The target is a toxin from Cyanophyceae, possibly a single domain of it: MSKEHRNVKLTLQAEEEFLEIYLYGKENWGKERAELFIIALYERFRLLCNNPEIGRKRDEFYPGCRSWIFENYVIFYQIKDTELEIIGVIHGSKDINLSR

The starting nanobody, numbered sequentially like the target: QVQLVESGGGLVQAGGSLRLSCAASGRTSSILFIGWFRQAPGKEREFVAAIFWKSGSTYYADSVKGRFTISRDNAKNTVYLQMNSLKPEDTAVYYCAALARRYDDDRPTLTLDYWGQGTQVTVSS

Co-folded model of the target and the binder:
């Protein structure tokens, strides 16, 4: 039985992190590479909507949390009925601090 | 904040051309990029092409490079997808979507993309 596709929704933290990554990339990698990265990151959010249970369970951060590695970042998300909620996009070298 | 209206789909013979339109309205200055995505029957939605609003830079999926061109008419706030050398494999519902950010508040917010009804493109052999 097919399911309807979920929409992507970013929490406030995830929005800030997403845009900080874009701005950092423009300053440090150049506009073209930053733009390509943002397209790829958005596509990964959409891919997770299609098969959201492939992410590693991370209930130690909060119930229902899952993670997926993308390049040098870890995407943290939660599966909801009509949306995939992106909770954080945190560089893999940083301590994980997820707030809701 | 941002609304998108798709148009231009239809039936076309293989080797033919078609132009899709995505008209943006509302706070269009907040758009980071507009992209086209497509979904064929029984398949997952896939990326086709994107154009960054301010820079005008364009990006394409490998399957459409050289055949499709994404462009923007700044005067009309409209993004076009020119599809040339169409193949039966291009048959799908085509959706446009925008990723936009609010920059005029002290708290940044990310406007989630809209997925309208889409526009059907059917390529007959």

Every structure here is predicted, and the binding outcomes were computed from those structures rather than measured.

## F52N

The binder's Phe52, in CDR2, rested against Glu35 and Ile39 of the target. F52N was predicted to weaken binding relative to the parent, the best design so far. The variant could not be placed reliably, but a small polar amide would presumably cover Ile39 poorly.

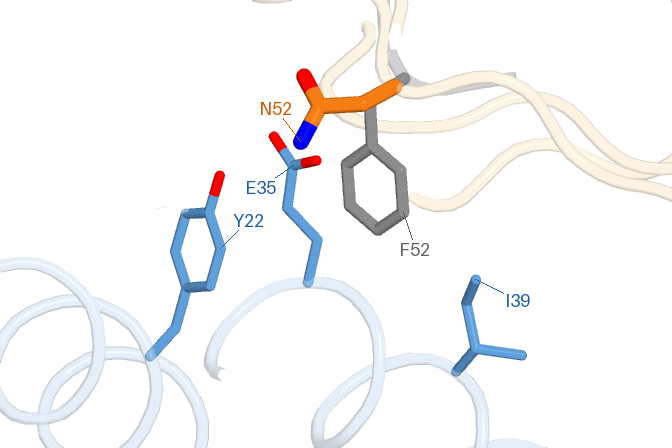
F52N laid onto the parent's pose near Tyr22, Glu35 and Ile39, with the old side chain gray, the new one orange and target residues blue. These views use one predicted model apiece and draw its polar contacts as dashes; the text follows the consensus of the predictions, so the two can differ.

## R101W

Arg101, in the binder's CDR3, only grazed the target's Leu19. Put simply, R101W made the modelled binder stick less tightly. No trustworthy pose emerged, and so slight an original contact does little to explain the loss.

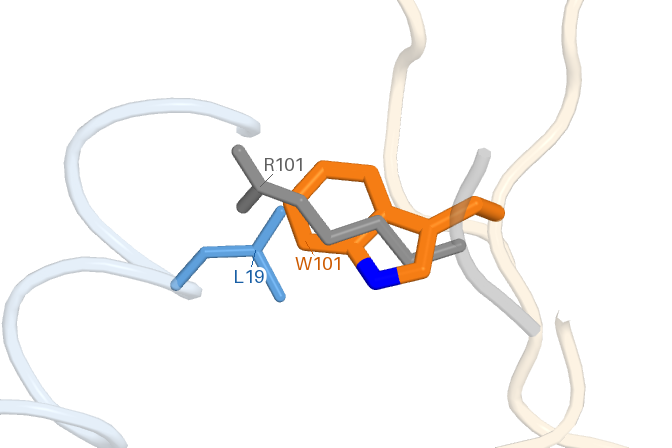
R101W overlaid on the parent's pose beside the target's Leu19.

## R101Y

R101Y put a smaller aromatic at the same position near the target's Leu19. One would expect this variant to bind more weakly than the parent. Its placement was also uncertain, and a nearby leucine was evidently not enough to make either ring useful.

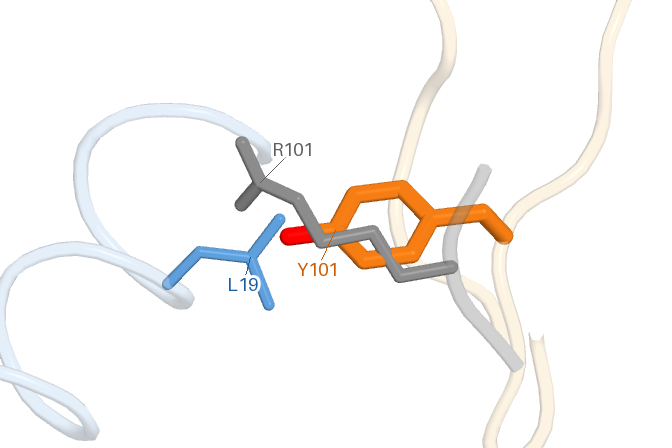
R101Y overlaid on the parent's pose beside the target's Leu19.

## L110T

The binder's Leu110, in CDR3, lay against the target's Leu10 and Glu15, with its backbone hydrogen-bonded to Glu15. Per the model, L110T probably boosted affinity by a large margin, and the variant became the parent.

Thr110 lay against the target's Lys9 instead, while the binder's Asp113 gained backbone and side-chain hydrogen bonds to the target's Asn7. Threonine branches at the beta carbon and favors an extended backbone, so it may have helped CDR3 line up along the target's strand.

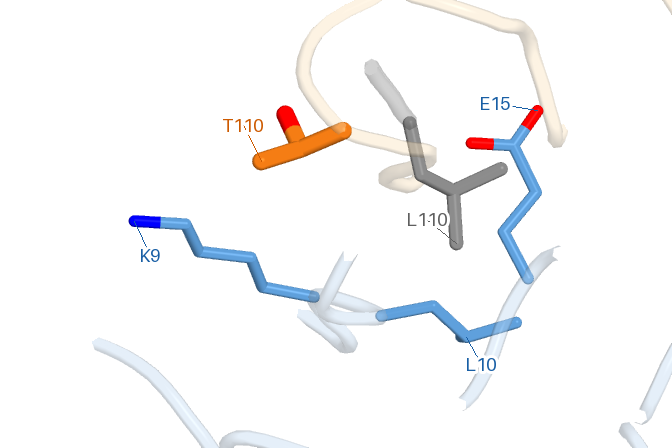
L110T near the target's Lys9, Leu10 and Glu15, with the old binder laid onto the new pose.

## D113E

The binder's Asp113, in CDR3, hydrogen-bonded to the target's Asn7, Tyr42 and Val8 backbone, and formed a salt bridge with Arg46. In the prediction, the D113E variant performed worse than the parent.

Glu113 kept the Val8, Tyr42 and Arg46 interactions but lost Asn7, which bonded to the binder's Trp115 instead. The binder's Ala50 also left the target's Ile39. The extra methylene probably fitted this particular network less well.

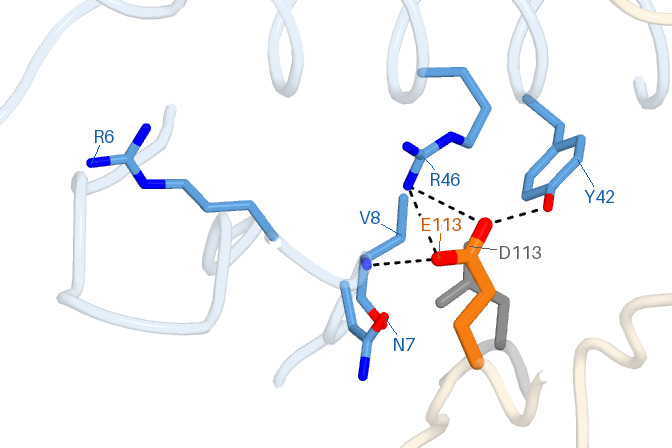
D113E among the target's Asn7, Val8, Tyr42 and Arg46.

## T111N

The binder's Thr111, in CDR3, paired backbone to backbone with the target's Leu10 and hydrogen-bonded to Glu15. The T111N variant's affinity was estimated to be higher than the parent's, so the mutation was carried forward with L110T.

Asn111 lay against the target's Lys9, and Thr110 took over the pairing with Leu10, suggesting that the strand had slipped by one residue. The binder's Leu32, Phe52 and Arg102 gained contacts with the target's Leu19, Tyr22 and Leu12, respectively, while its Phe33, Ala50 and Leu99 lost those with Tyr42, Ile39 and Phe18. The benefit probably came from this resettling as a whole.

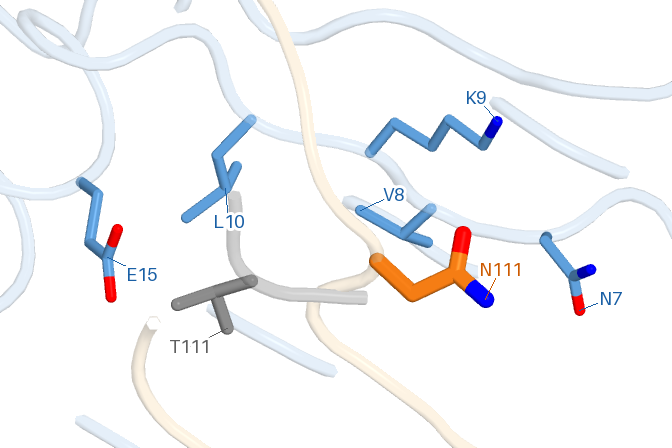
T111N beside the target's Val8, Lys9, Leu10 and Glu15.

## L99I

The binder's Leu99, at the base of CDR3, sat against the target's Tyr42. L99I left predicted binding about unchanged, and the parent stayed. Ile99 held the same contact, so either aliphatic shape seemed to suit the ring. The binder's Phe33 and Ala50 regained the target's Tyr42 and Ile39, to no evident benefit.

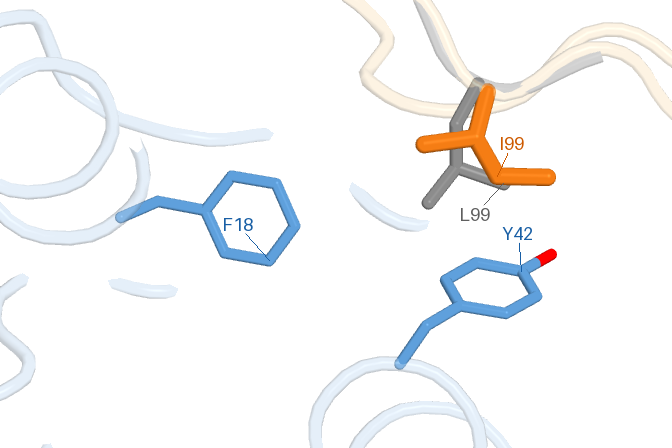
L99I near the target's Phe18 and Tyr42.

## P108N

The binder's Pro108, in CDR3, made a backbone hydrogen bond with the backbone of the target's Leu12. With P108N, the modelled binder stuck about as tightly as before, and the mutation was not kept. Asn108 preserved that bond, which apparently did not need the proline ring. The binder's Arg45 also picked up a contact with the target's Glu4.

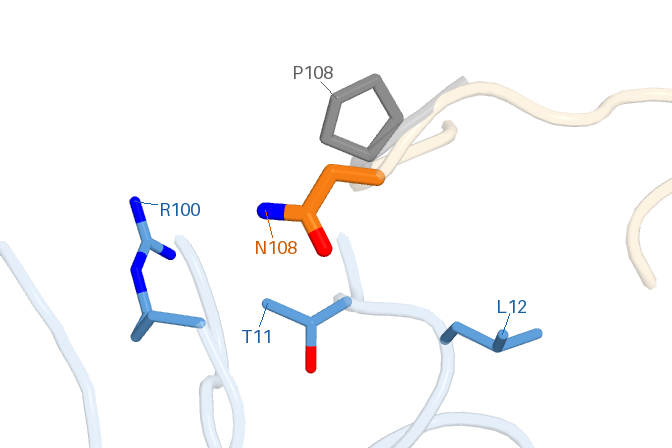
P108N near the target's Thr11, Leu12 and Arg100.

## Y59S

Tyr59, in the binder's CDR2, spanned Glu32, Glu35, Leu36 and Ile39 on a target helix and hydrogen-bonded to Glu35. One would expect the Y59S variant to bind far more weakly than the parent. The model found no convincing pose. Serine retains a hydroxyl but probably lacks the reach and surface to cover two helical turns.

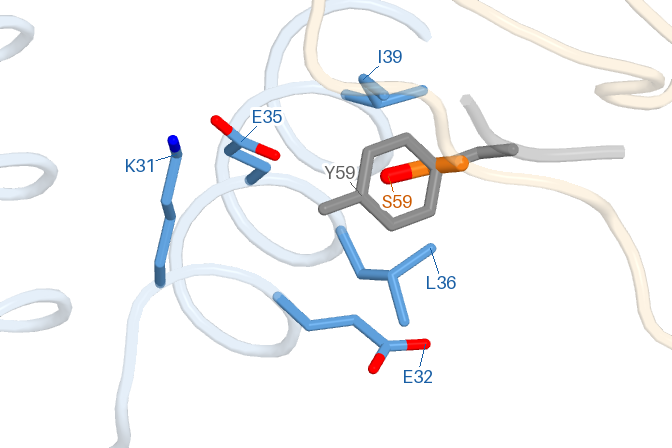
Y59S beside the target's Glu32, Glu35, Leu36 and Ile39.

## F52L

In this parent, the binder's Phe52 touched the target's Tyr22 as well as Glu35 and Ile39. Per the model, F52L probably lowered affinity sharply. The complex was too uncertain to interpret, but hydrophobicity alone seemed insufficient, perhaps because a flat ring fits this surface better.

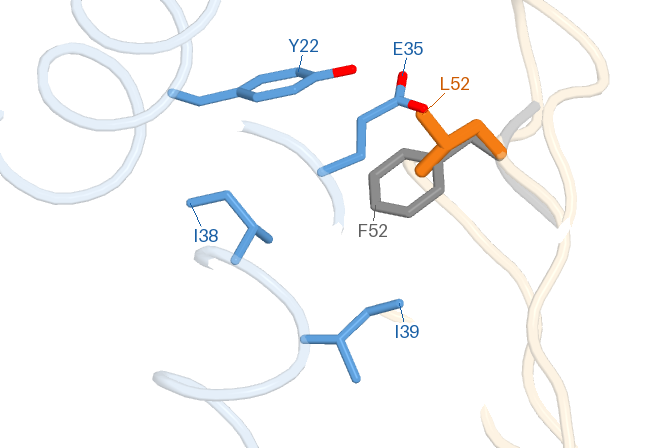
F52L laid onto the parent's pose near the target's Tyr22, Glu35 and Ile39.

## F52A

F52A cut the same ring, between the target's Tyr22, Glu35 and Ile39, back to a methyl. The variant performed far worse than the parent in the prediction. It had no dependable pose, and alanine would probably leave a gap there.

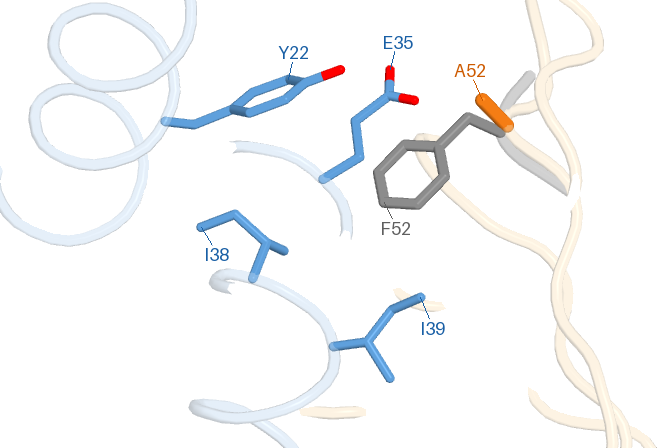
F52A laid onto the parent's pose near the target's Tyr22, Glu35 and Ile39.

## F52Y

F52Y added a hydroxyl to the ring facing those three target residues. The variant's affinity was estimated to be far lower than the parent's. Again the pose was unresolved. Aromaticity was apparently not enough either, and the hydroxyl may have lacked room or a partner.

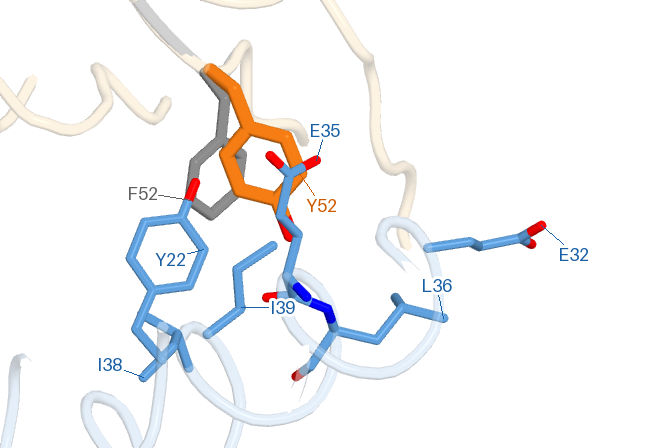
F52Y laid onto the parent's pose near the target's Tyr22, Glu35, Ile38 and Ile39.

## N111A

The binder's Asn111 lay against the target's Lys9. N111A weakened predicted binding relative to the parent.

Ala111 paired with the backbone of the target's Leu10 and touched Glu15, much as Thr111 had. The binder's Leu32 and Phe52 lost the target's Leu19 and Tyr22, while its Phe33 and Ala50 regained Tyr42 and Ile39. This resembled the earlier arrangement, suggesting that asparagine itself, rather than the removal of threonine, favored the shifted strand.

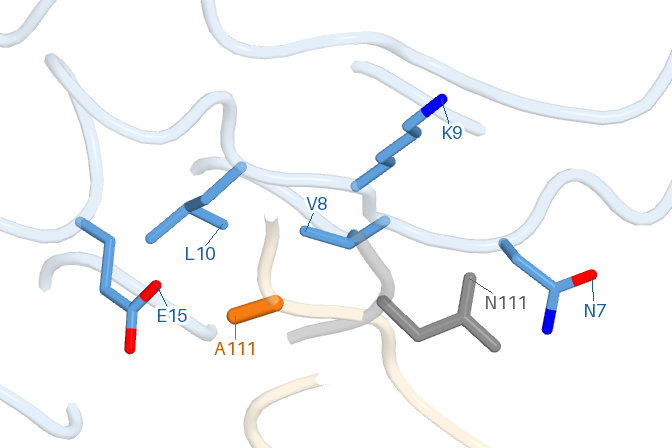
N111A beside the target's Val8, Lys9, Leu10 and Glu15.

## F52N with Thr110 and Asn111

F52N was tried again, now that the binder's Phe52 reached the target's Tyr22 along with Glu35 and Ile39. It made the modelled binder stick far less tightly. There was no credible pose, so the altered CDR3 apparently could not compensate for the missing ring.

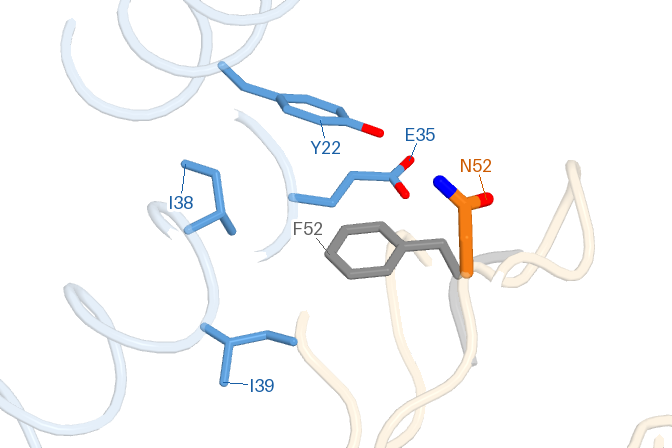
F52N laid onto the parent's pose near the target's Tyr22, Glu35, Ile38 and Ile39.

## D113E with Thr110 and Asn111

The binder's Asp113 still bonded to the target's Val8 backbone, Tyr42 and Arg46, but no longer to Asn7. One would expect this D113E variant to bind about as tightly as the parent, which was retained.

Glu113 reproduced those interactions, although the binder's Arg45 and Trp115 lost contact with the target's Arg46. With no Asn7 bonds to forfeit, the longer acid was perhaps easier to accommodate.

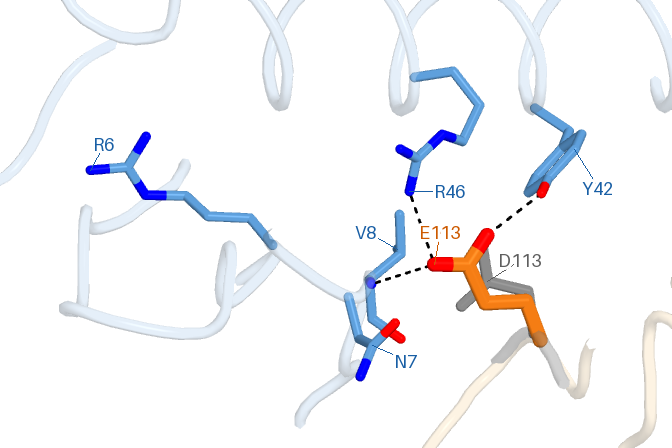
D113E among the target's Asn7, Val8, Tyr42 and Arg46.

## T109A

The binder's Thr109, in CDR3, nestled against the target's Leu10, Thr11 and Glu85. Per the model, T109A probably lowered affinity substantially.

Ala109 kept Glu85 but traded Leu10 and Thr11 for Lys9, and the binder's Leu112 lost the target's Phe18. Threonine's branched side chain likely helped hold the strand in place, seating Leu112 farther along.

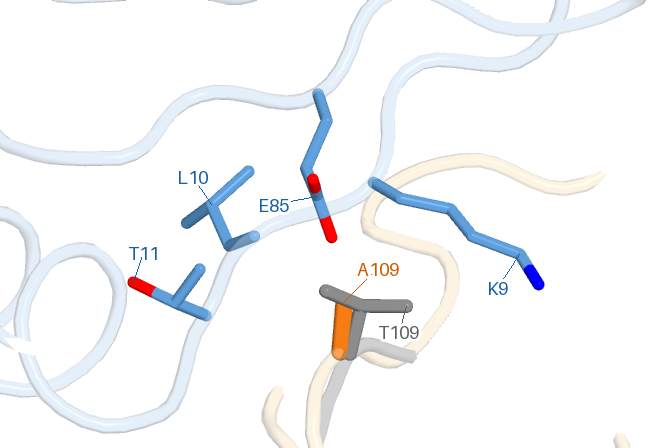
T109A near the target's Lys9, Leu10, Thr11 and Glu85.

## R101K

The binder's Arg101 now rested on the target's Leu19. The R101K variant performed far worse than the parent in the prediction. Lys101 kept both the charge and the Leu19 contact, so the contacts do not explain the drop. Since both aromatics also fared poorly, something particular to arginine may matter.

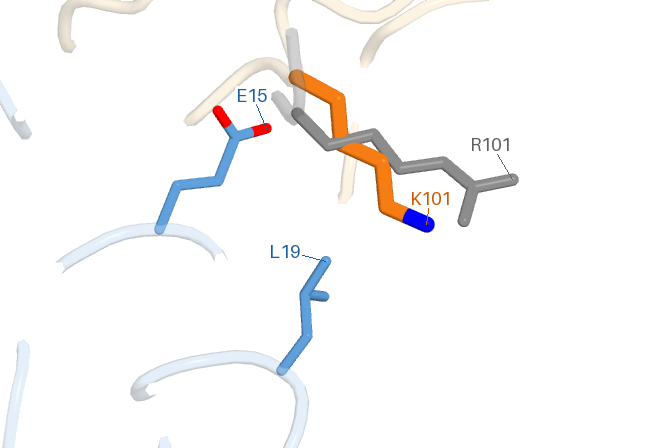
R101K near the target's Glu15 and Leu19.

## What the predictions favor

The best design carried L110T and T111N, with a confidently modelled interface and far better predicted binding than the start: QVQLVESGGGLVQAGGSLRLSCAASGRTSSILFIGWFRQAPGKEREFVAAIFWKSGSTYYADSVKGRFTISRDNAKNTVYLQMNSLKPEDTAVYYCAALARRYDDDRPTTNLDYWGQGTQVTVSS

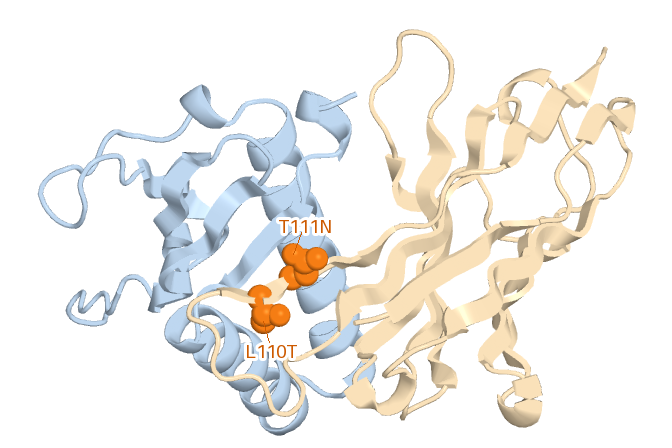
The final complex, with the target pale blue, the binder pale orange and the side chains changed by L110T and T111N as orange spheres.

Along the target's strand from Val8 to Leu12, the predictions favor a CDR3 that pairs backbone to backbone, with threonine at binder positions 109 and 110 and asparagine at 111. Alanine at 109 or 111 is best avoided. In this arrangement the binder's Leu112, never varied, meets the target's Val8, Leu10, Phe18 and Phe45. An acid at binder position 113 suits the target's Tyr42 and Arg46, with aspartate the safer choice across both parents.

On the target's helical face around Glu35 and Ile39, the predictions favor the binder's Phe52 and Tyr59. Smaller side chains fared badly at both, as did an added hydroxyl at 52. Binder position 101, beside the target's Leu19, is best left as arginine rather than lysine or an aromatic. Isoleucine at binder position 99 and asparagine at 108 were tolerated without predicted gain.